Changes to a nanobody against a Rap1a immunity protein domain

The target was a Rap1a immunity protein domain-containing protein from Rhodobacterales: MAVTGLAICPQVSLAEGFTGKDFSAWPVESQDSFIQTSVTMAGVVLTQLQPEKSTCIDKWYIGEGRRAERDAYIRETIIAYSNFHPSGTLLAILVEACGSLK

The starting nanobody, numbered sequentially rather than by an antibody scheme: QVQLVESGGGLVQAGDSLTLSCAASGRTISTYHMGWFRQHPGKEREFVASIGSVTGRTYYADSVKGRFTISRDDVKNMVYLQMNSLKPEDTAVYYCAAIPLIRRFGGGRLSDYWGQGTQVTVSS

Backbone model:
Amino acid sequence: MAVTGLAICPQVSLAEGFTGKDFSAWPVESQDSFIQTSVTMAGVVLTQLQPEKSTCIDKWYIGEGRRAERDAYIRETIIAYSNFHPSGTLLAILVEACGSLK
Amino acid sequence: QVQLVESGGGLVQAGDSLTLSCAASGRTISTYHMGWFRQHPGKEREFVASIGSVTGRTYYADSVKGRFTISRDDVKNMVYLQMNSLKPEDTAVYYCAAIPLIRRFGGGRLSDYWGQGTQVTVSS
């Protein structure tokens, strides 16, 4: 009796990246937490490296009572860039608001 | 680039309703995050409401939630703020704002565009 070989379709196994599409599927509260934590982390890192940029980010994000509007703007922008990592999109926003983070 | 002109402000009684309009020109607003802000005498401008260009979601400050409604008409290039159940605390100059989406690989700067404002006065 012949043993039939198993035809195994090769499955390409690639690591999935986290994208704006994935972010858009999250509850709003999770989206808010991600944005707020990420902006906070950027400010903390920059306190020692480029303190003027840390100050700019804080004023941009919180100043004029705009935190809720900044959260909304960041959320909308991350969703618009659905094929990109949300942290990269958020970084691009901060660079556009406060200049290069070199 | 985009020019914004607010209208519809005025003097009203507490409890009244009022609709503000923001007419945009120079650019279509279809890719702008649009918003309303207000400035009380002697204070910084504060956020009132915004509406996203991508999802169409609306966002409100806690002090106006349930009373105010923002909407947009991208065909007419208009943004509206419906203000119901007005209170004396709503007395302010109201500004329309347009915040463009960034270009991911552009080297530009993020600039907000503002109207001249329209006065809303709510008497008791």

All structures and outcomes here are model predictions, and none was tested experimentally.

Mutant 1. Y59F/L101Q/G106T changed the binder's CDR2 and CDR3 loops. Tyr59 had packed against target Ala72 and hydrogen-bonded to target Glu76, Leu101 lay on target Thr77 and Ala80, and Gly106 grazed target Glu96. The predicted outcome for target engagement was a large loss. No reliable complex emerged, leaving the lost hydroxyl, the added polarity and the stiffer loop all possible causes.

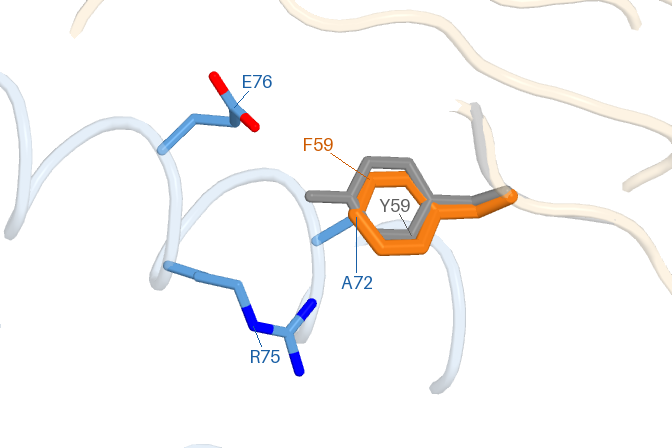
Y59F overlaid on the earlier pose near target Ala72, Arg75 and Glu76, with the old side chain gray, the new one orange and the target blue. Throughout, dashed lines are the polar contacts of just the one model drawn; some don't hold up in repeat predictions, and the text doesn't count them.

Mutant 2. R104G removed a CDR3 side chain that packed on target Tyr81 and Phe84 and hydrogen-bonded to target Thr89; its backbone also bonded to Tyr81. The change likely made a looser binder than the working design. Glycine only skimmed the surface, and new packing elsewhere, including binder Ile102 on Tyr81, apparently did not compensate.

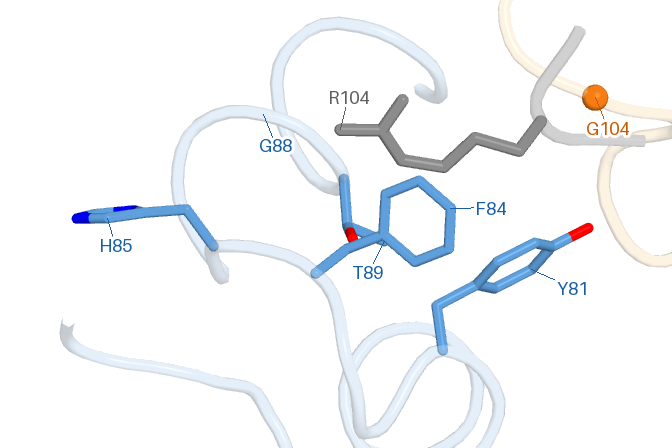
R104G beside target Tyr81, Phe84 and Thr89.

Mutant 3. F105L/G108S altered CDR3, where Phe105 rested on target Phe84 and Gly108 brushed target Glu96. Afterwards, the binder was predicted to hold the target far more loosely. Its placement became uncertain, perhaps through loss of the aromatic pairing or of glycine's flexibility.

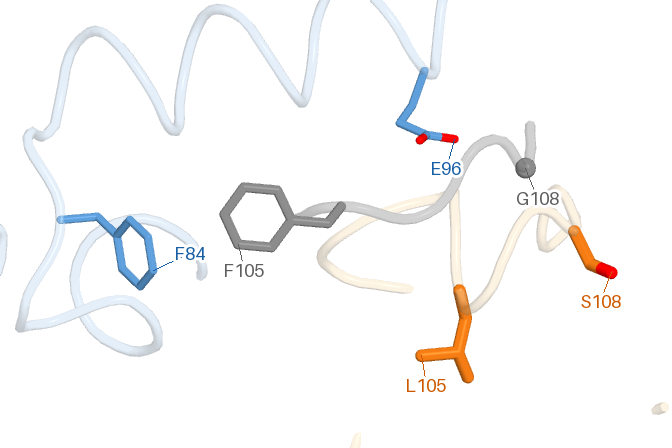
F105L/G108S overlaid on the earlier pose near target Phe84 and Glu96.

Mutant 4. S53K/R103T replaced two marginal contacts: CDR2 Ser53 with target Glu76, and CDR3 Arg103 with target Tyr81 and Glu96. This mutant was predicted to bind much less tightly. It had no dependable docked structure, which such faint original contacts did not explain.

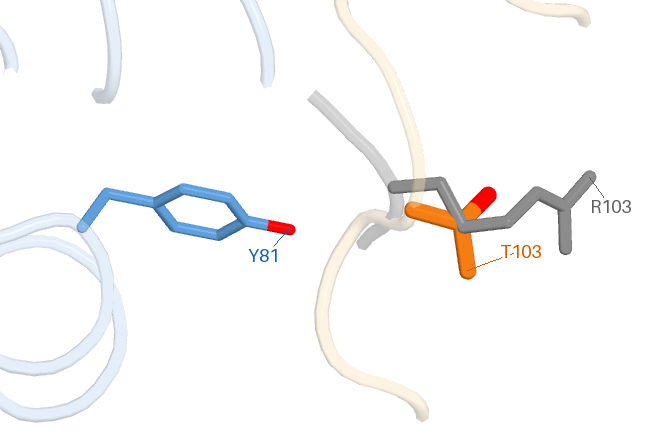
R103T beside target Tyr81.

Mutant 5. S53R alone put a long, positive side chain where the binder's serine just reached target Glu76. The computed effect on engagement was a large loss. The model could not place the binder reliably, so a nearby opposite charge was evidently not enough in this setting.

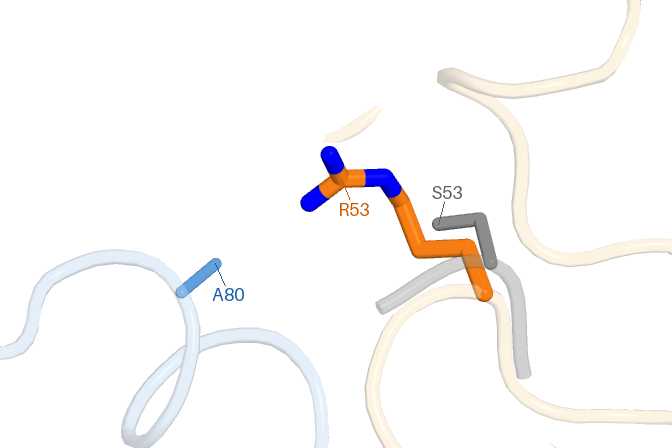
S53R beside target Ala80.

Mutant 6. G108R/R109Y changed two CDR3 residues that lay at the fringe of target Glu96. The pair likely made a much looser binder. No convincing binding mode remained, possibly because consecutive bulky residues disturbed the loop.

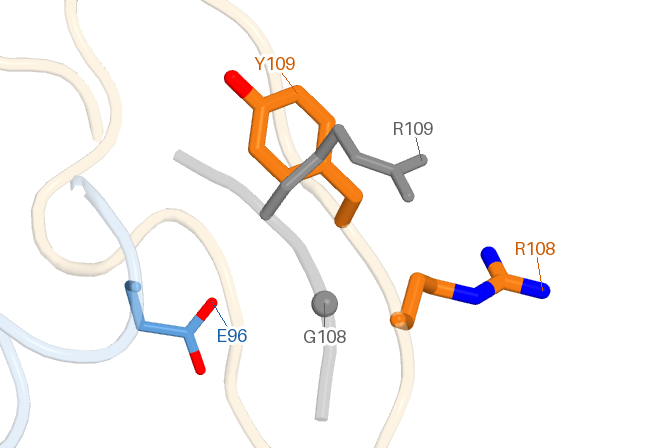
G108R/R109Y overlaid on the earlier pose near target Glu96.

Mutant 7. Y59P/R103Q/R104G removed the binder's Tyr59 contacts with target Ala72 and Glu76, Arg103's light touch on target Tyr81 and Glu96, and Arg104's side-chain contacts with target Tyr81, Phe84 and Thr89. The binder was then predicted to hold on more tightly, and this became the working design. Pro59 packed on target Ala68 and Ala72, Gln103 grazed Tyr81, and Gly104 kept the backbone bond to Tyr81. Binder His33 gained a hydrogen bond to Glu76, and framework Phe47 a backbone bond to target Glu64. Because R104G alone had hurt, the gain probably depended on its companions, perhaps through a reseating of the binder.

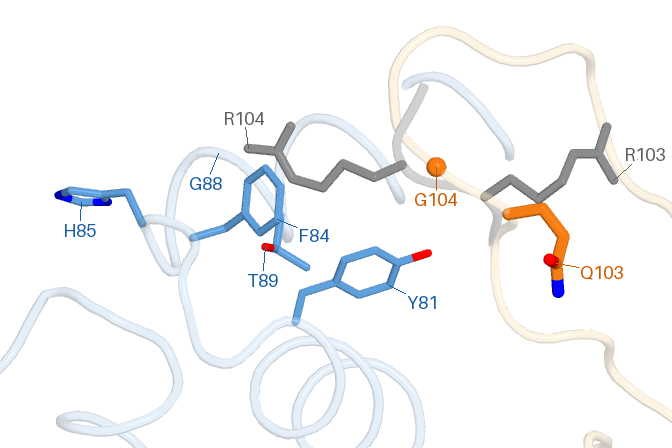
R103Q/R104G beside target Tyr81, Phe84 and Thr89.

Mutant 8. L101P replaced a CDR3 leucine that by now packed on target Tyr73 and Glu76. This mutant was predicted to bind more tightly than the working design and took its place. Proline hardly met Tyr73, but the backbones of binder Gln103 and Gly104 now bonded to target Glu96, with Gly104 releasing target Tyr81. Proline restricts the backbone, so the benefit plausibly came from loop shape.

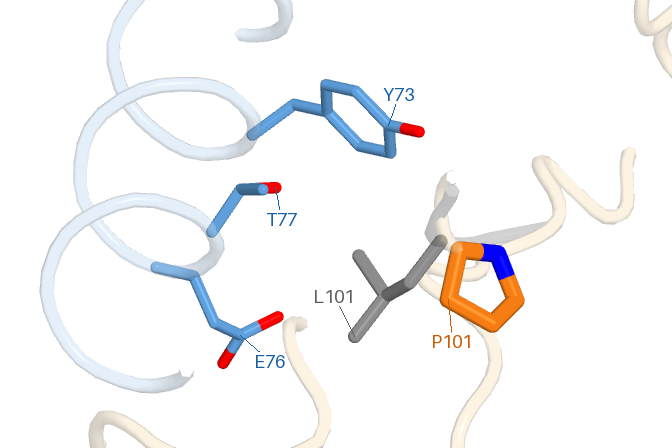
L101P beside target Tyr73, Glu76 and Thr77.

Mutant 9. Q103T/G107K/D112W changed CDR3 at Gln103, whose backbone bonded to target Glu96, at Gly107, which had no stable contact, and at Asp112, which formed a salt bridge with target Arg66. The predicted result for engagement was a large loss. The complex was no longer well defined. Losing the salt bridge was a plausible cause, though it was not isolated.

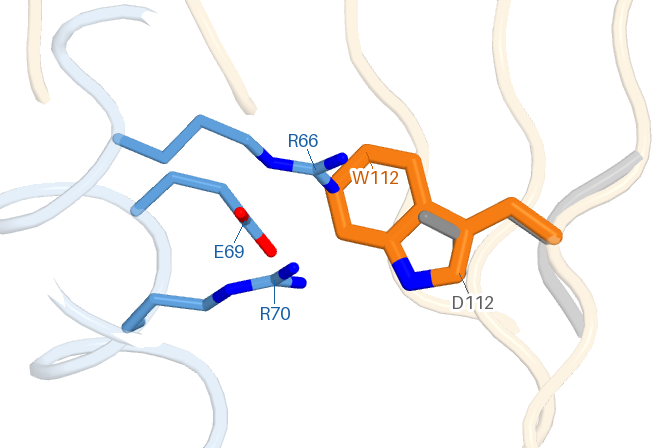
D112W overlaid on the earlier pose near target Arg66, Glu69 and Arg70.

Mutant 10. G52Y/P100K enlarged CDR2 Gly52, just within reach of target Glu76, and replaced CDR3 Pro100, whose backbone bonded to target Tyr73. The changes likely loosened binding greatly. No trustworthy pose was found; tyrosine may have crowded the target's helix, or lysine may have relaxed a turn set by proline.

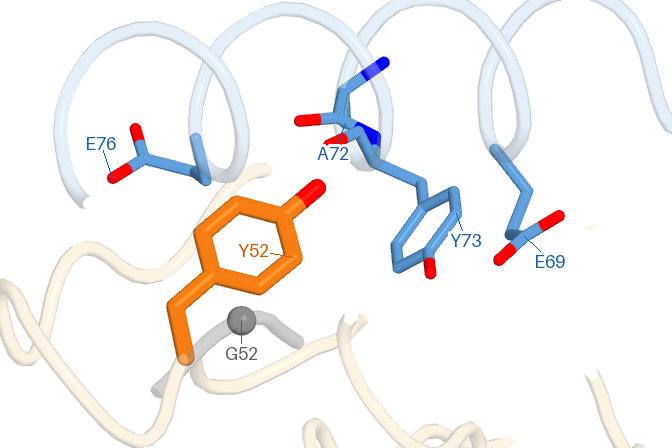
G52Y beside target Glu69, Ala72, Tyr73 and Glu76.

Mutant 11. I102A/G104E/R109K altered three CDR3 contacts. Ile102 had packed among target Thr77, Tyr81, Ile93 and Glu96, Gly104's backbone bonded to Glu96, and Arg109 lay along target Ala97, Cys98 and Gly99. The binder's predicted hold became looser. Ala102 made backbone bonds to target Tyr73 and Tyr81, Glu104's backbone bonded to Tyr81, and Lys109 only grazed Glu96. Lost packing probably contributed, as may an acid placed near Glu96.

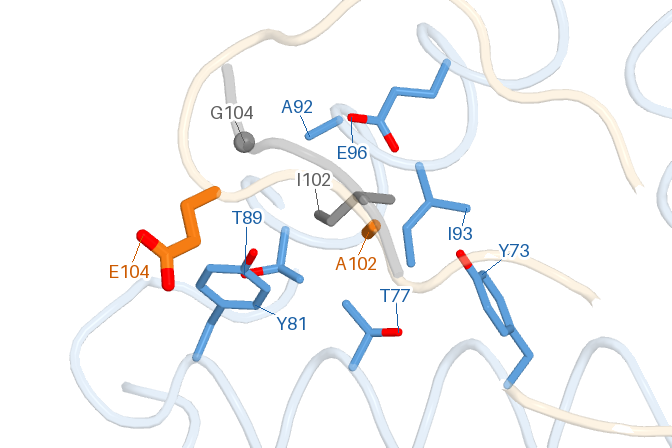
I102A/G104E beside target Thr77, Tyr81, Ile93 and Glu96.

Mutant 12. S53R/S111Y changed CDR2 Ser53, whose backbone now bonded to target Glu76, and CDR3 Ser111, which had no lasting target contact. This mutant was predicted to bind more tightly and became the working design. Arg53 kept the backbone bond and added packing and a salt bridge with Glu76, while Tyr111 stayed clear of the target. The intervening changes may have positioned arginine better than in mutant 5, although an indirect contribution from Tyr111 could not be excluded.

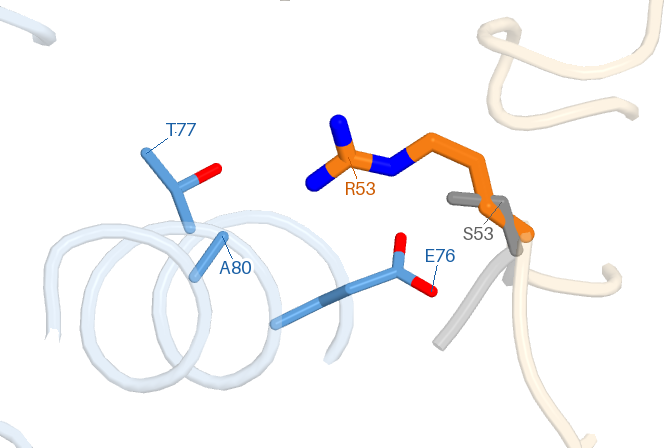
S53R beside target Glu76, Thr77 and Ala80.

Mutant 13. R53K/I99W replaced the binder arginine paired with target Glu76 and the CDR3 isoleucine packed on target Tyr73. The modelled outcome for engagement was a large loss. Lys53 retained only the backbone bond, and binder Arg57 lost a salt bridge with target Asp32. Trp99 still packed on Tyr73 and added packing and a hydrogen bond with target Glu69, but these apparently did not offset the missing charge pairs.

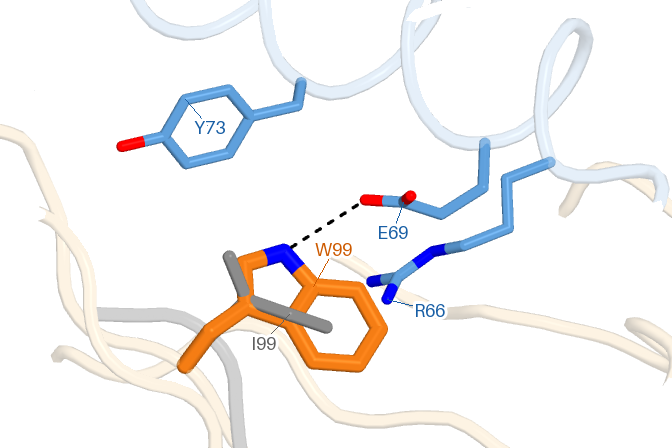
I99W beside target Arg66, Glu69 and Tyr73.

Mutant 14. H33S shortened the CDR1 histidine that packed on target Ala72 and Tyr73 and hydrogen-bonded to target Glu76. It likely made a far looser binder, and no reliable complex was obtained. This single change suggested that the ring mattered, serine being too short to fill the space or reach the acid.

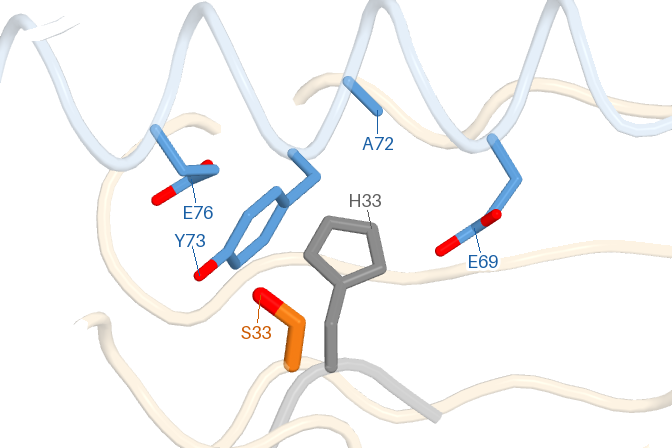
H33S beside target Ala72, Tyr73 and Glu76.

Mutant 15. H33F/R53S/R109A removed the binder's His33 and Arg53 side chains from target Glu76, along with Arg109, which packed on target Glu96 and Gly99 and bonded to Glu96's backbone. The predicted hold became much looser, with no settled pose. Phenylalanine offered a ring without histidine's hydrogen bond, but the two lost arginines could also have been responsible.

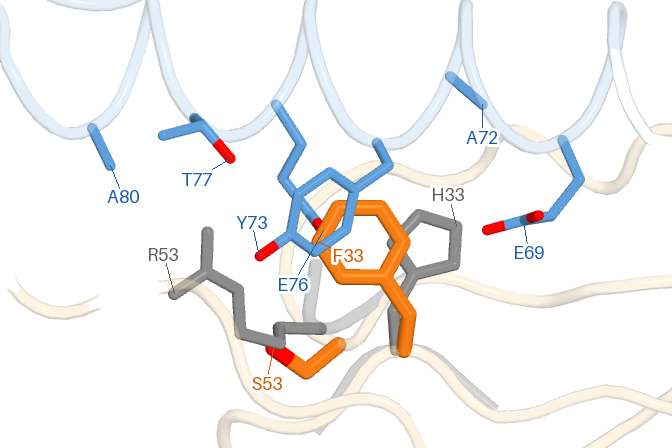
H33F/R53S overlaid on the earlier pose near target Ala72, Tyr73 and Glu76.

Mutant 16. R53S/P59Y/P101L restored three starting residues, replacing binder Arg53 on target Glu76, Pro59 on target Ala68 and Ala72, and Pro101 at the edge of target Tyr73. This mutant was predicted to bind far less tightly. Tyr59 and Leu101 regained their starting contacts and Ser53 merely brushed Glu76, while binder His33 lost its bond to Glu76 and Phe47 its bond to target Glu64. The binder seemed to have slipped back toward its original seating.

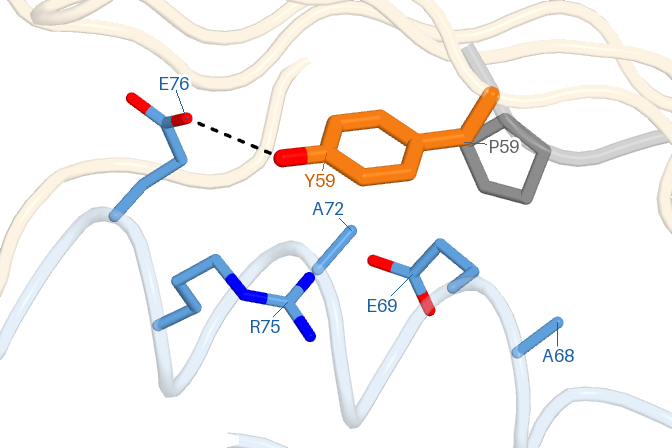
P59Y beside target Ala68, Ala72 and Glu76.

Mutant 17. H33D/R53S/G104R replaced the binder's His33 and Arg53, both bonded to target Glu76, and Gly104, whose backbone bonded to target Glu96. The predicted outcome for engagement was a large loss. No credible complex formed. Aspartate may have repelled Glu76 just as the arginine's opposing charge was removed, though the three effects could not be separated.

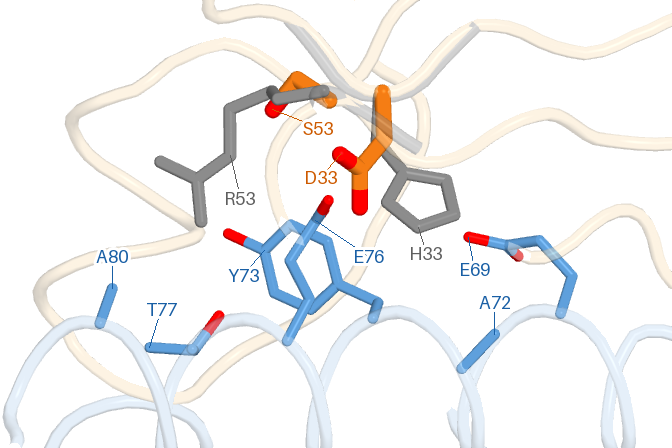
H33D/R53S overlaid on the earlier pose near target Ala72, Tyr73 and Glu76.

The best design was mutant 12, carrying S53R/Y59P/L101P/R103Q/R104G/S111Y. It was predicted to bind far better than the start, with a confidently modelled interface: QVQLVESGGGLVQAGDSLTLSCAASGRTISTYHMGWFRQHPGKEREFVASIGRVTGRTPYADSVKGRFTISRDDVKNMVYLQMNSLKPEDTAVYYCAAIPPIQGFGGGRLYDYWGQGTQVTVSS

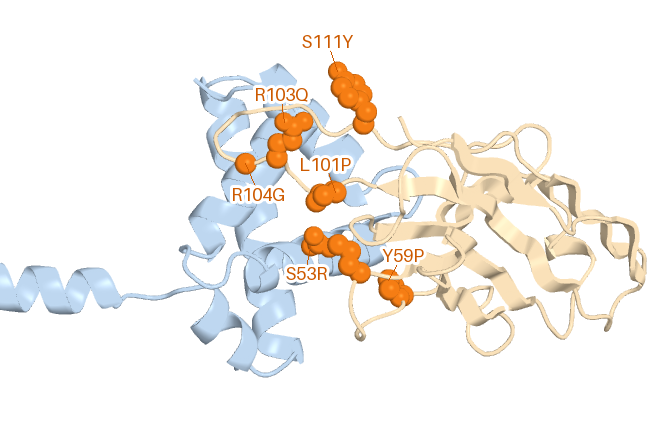
The final complex, with the target pale blue, the binder pale orange and the changed side chains as orange spheres.

The predictions favored a binder centered on the target helix bearing Ala72, Tyr73 and Glu76. That helix was best served by a hydrogen-bonding ring at binder position 33, arginine at 53 once the surrounding loops suited it, and compact Pro59 against target Ala68 and Ala72. Binder Ile99 and Leu110 covered target Tyr73, and Ile102 supplied hydrophobic bulk among target Thr77, Tyr81 and Ile93.

In CDR3, the predictions favored prolines at 100 and 101, with the backbones of Gln103, Gly104 and Leu110 bonded to target Glu96 and Arg109 alongside. At the edges, they retained opposite charges: binder Asp112 with target Arg66, Arg45 with target Glu64, and Arg57 with target Asp32. Most of these preferences rested on contacts or combined changes.

The clearest thing to avoid was shrinking binder His33. Mutants that shortened Ile102, put lysine at 53, or added bulk at 52, 99, 108 or 112 were also disfavored, always alongside other changes. S53R and R104G each hurt the starting design alone yet belonged to the best one, so the predictions favored judging a side chain together with the loops around it.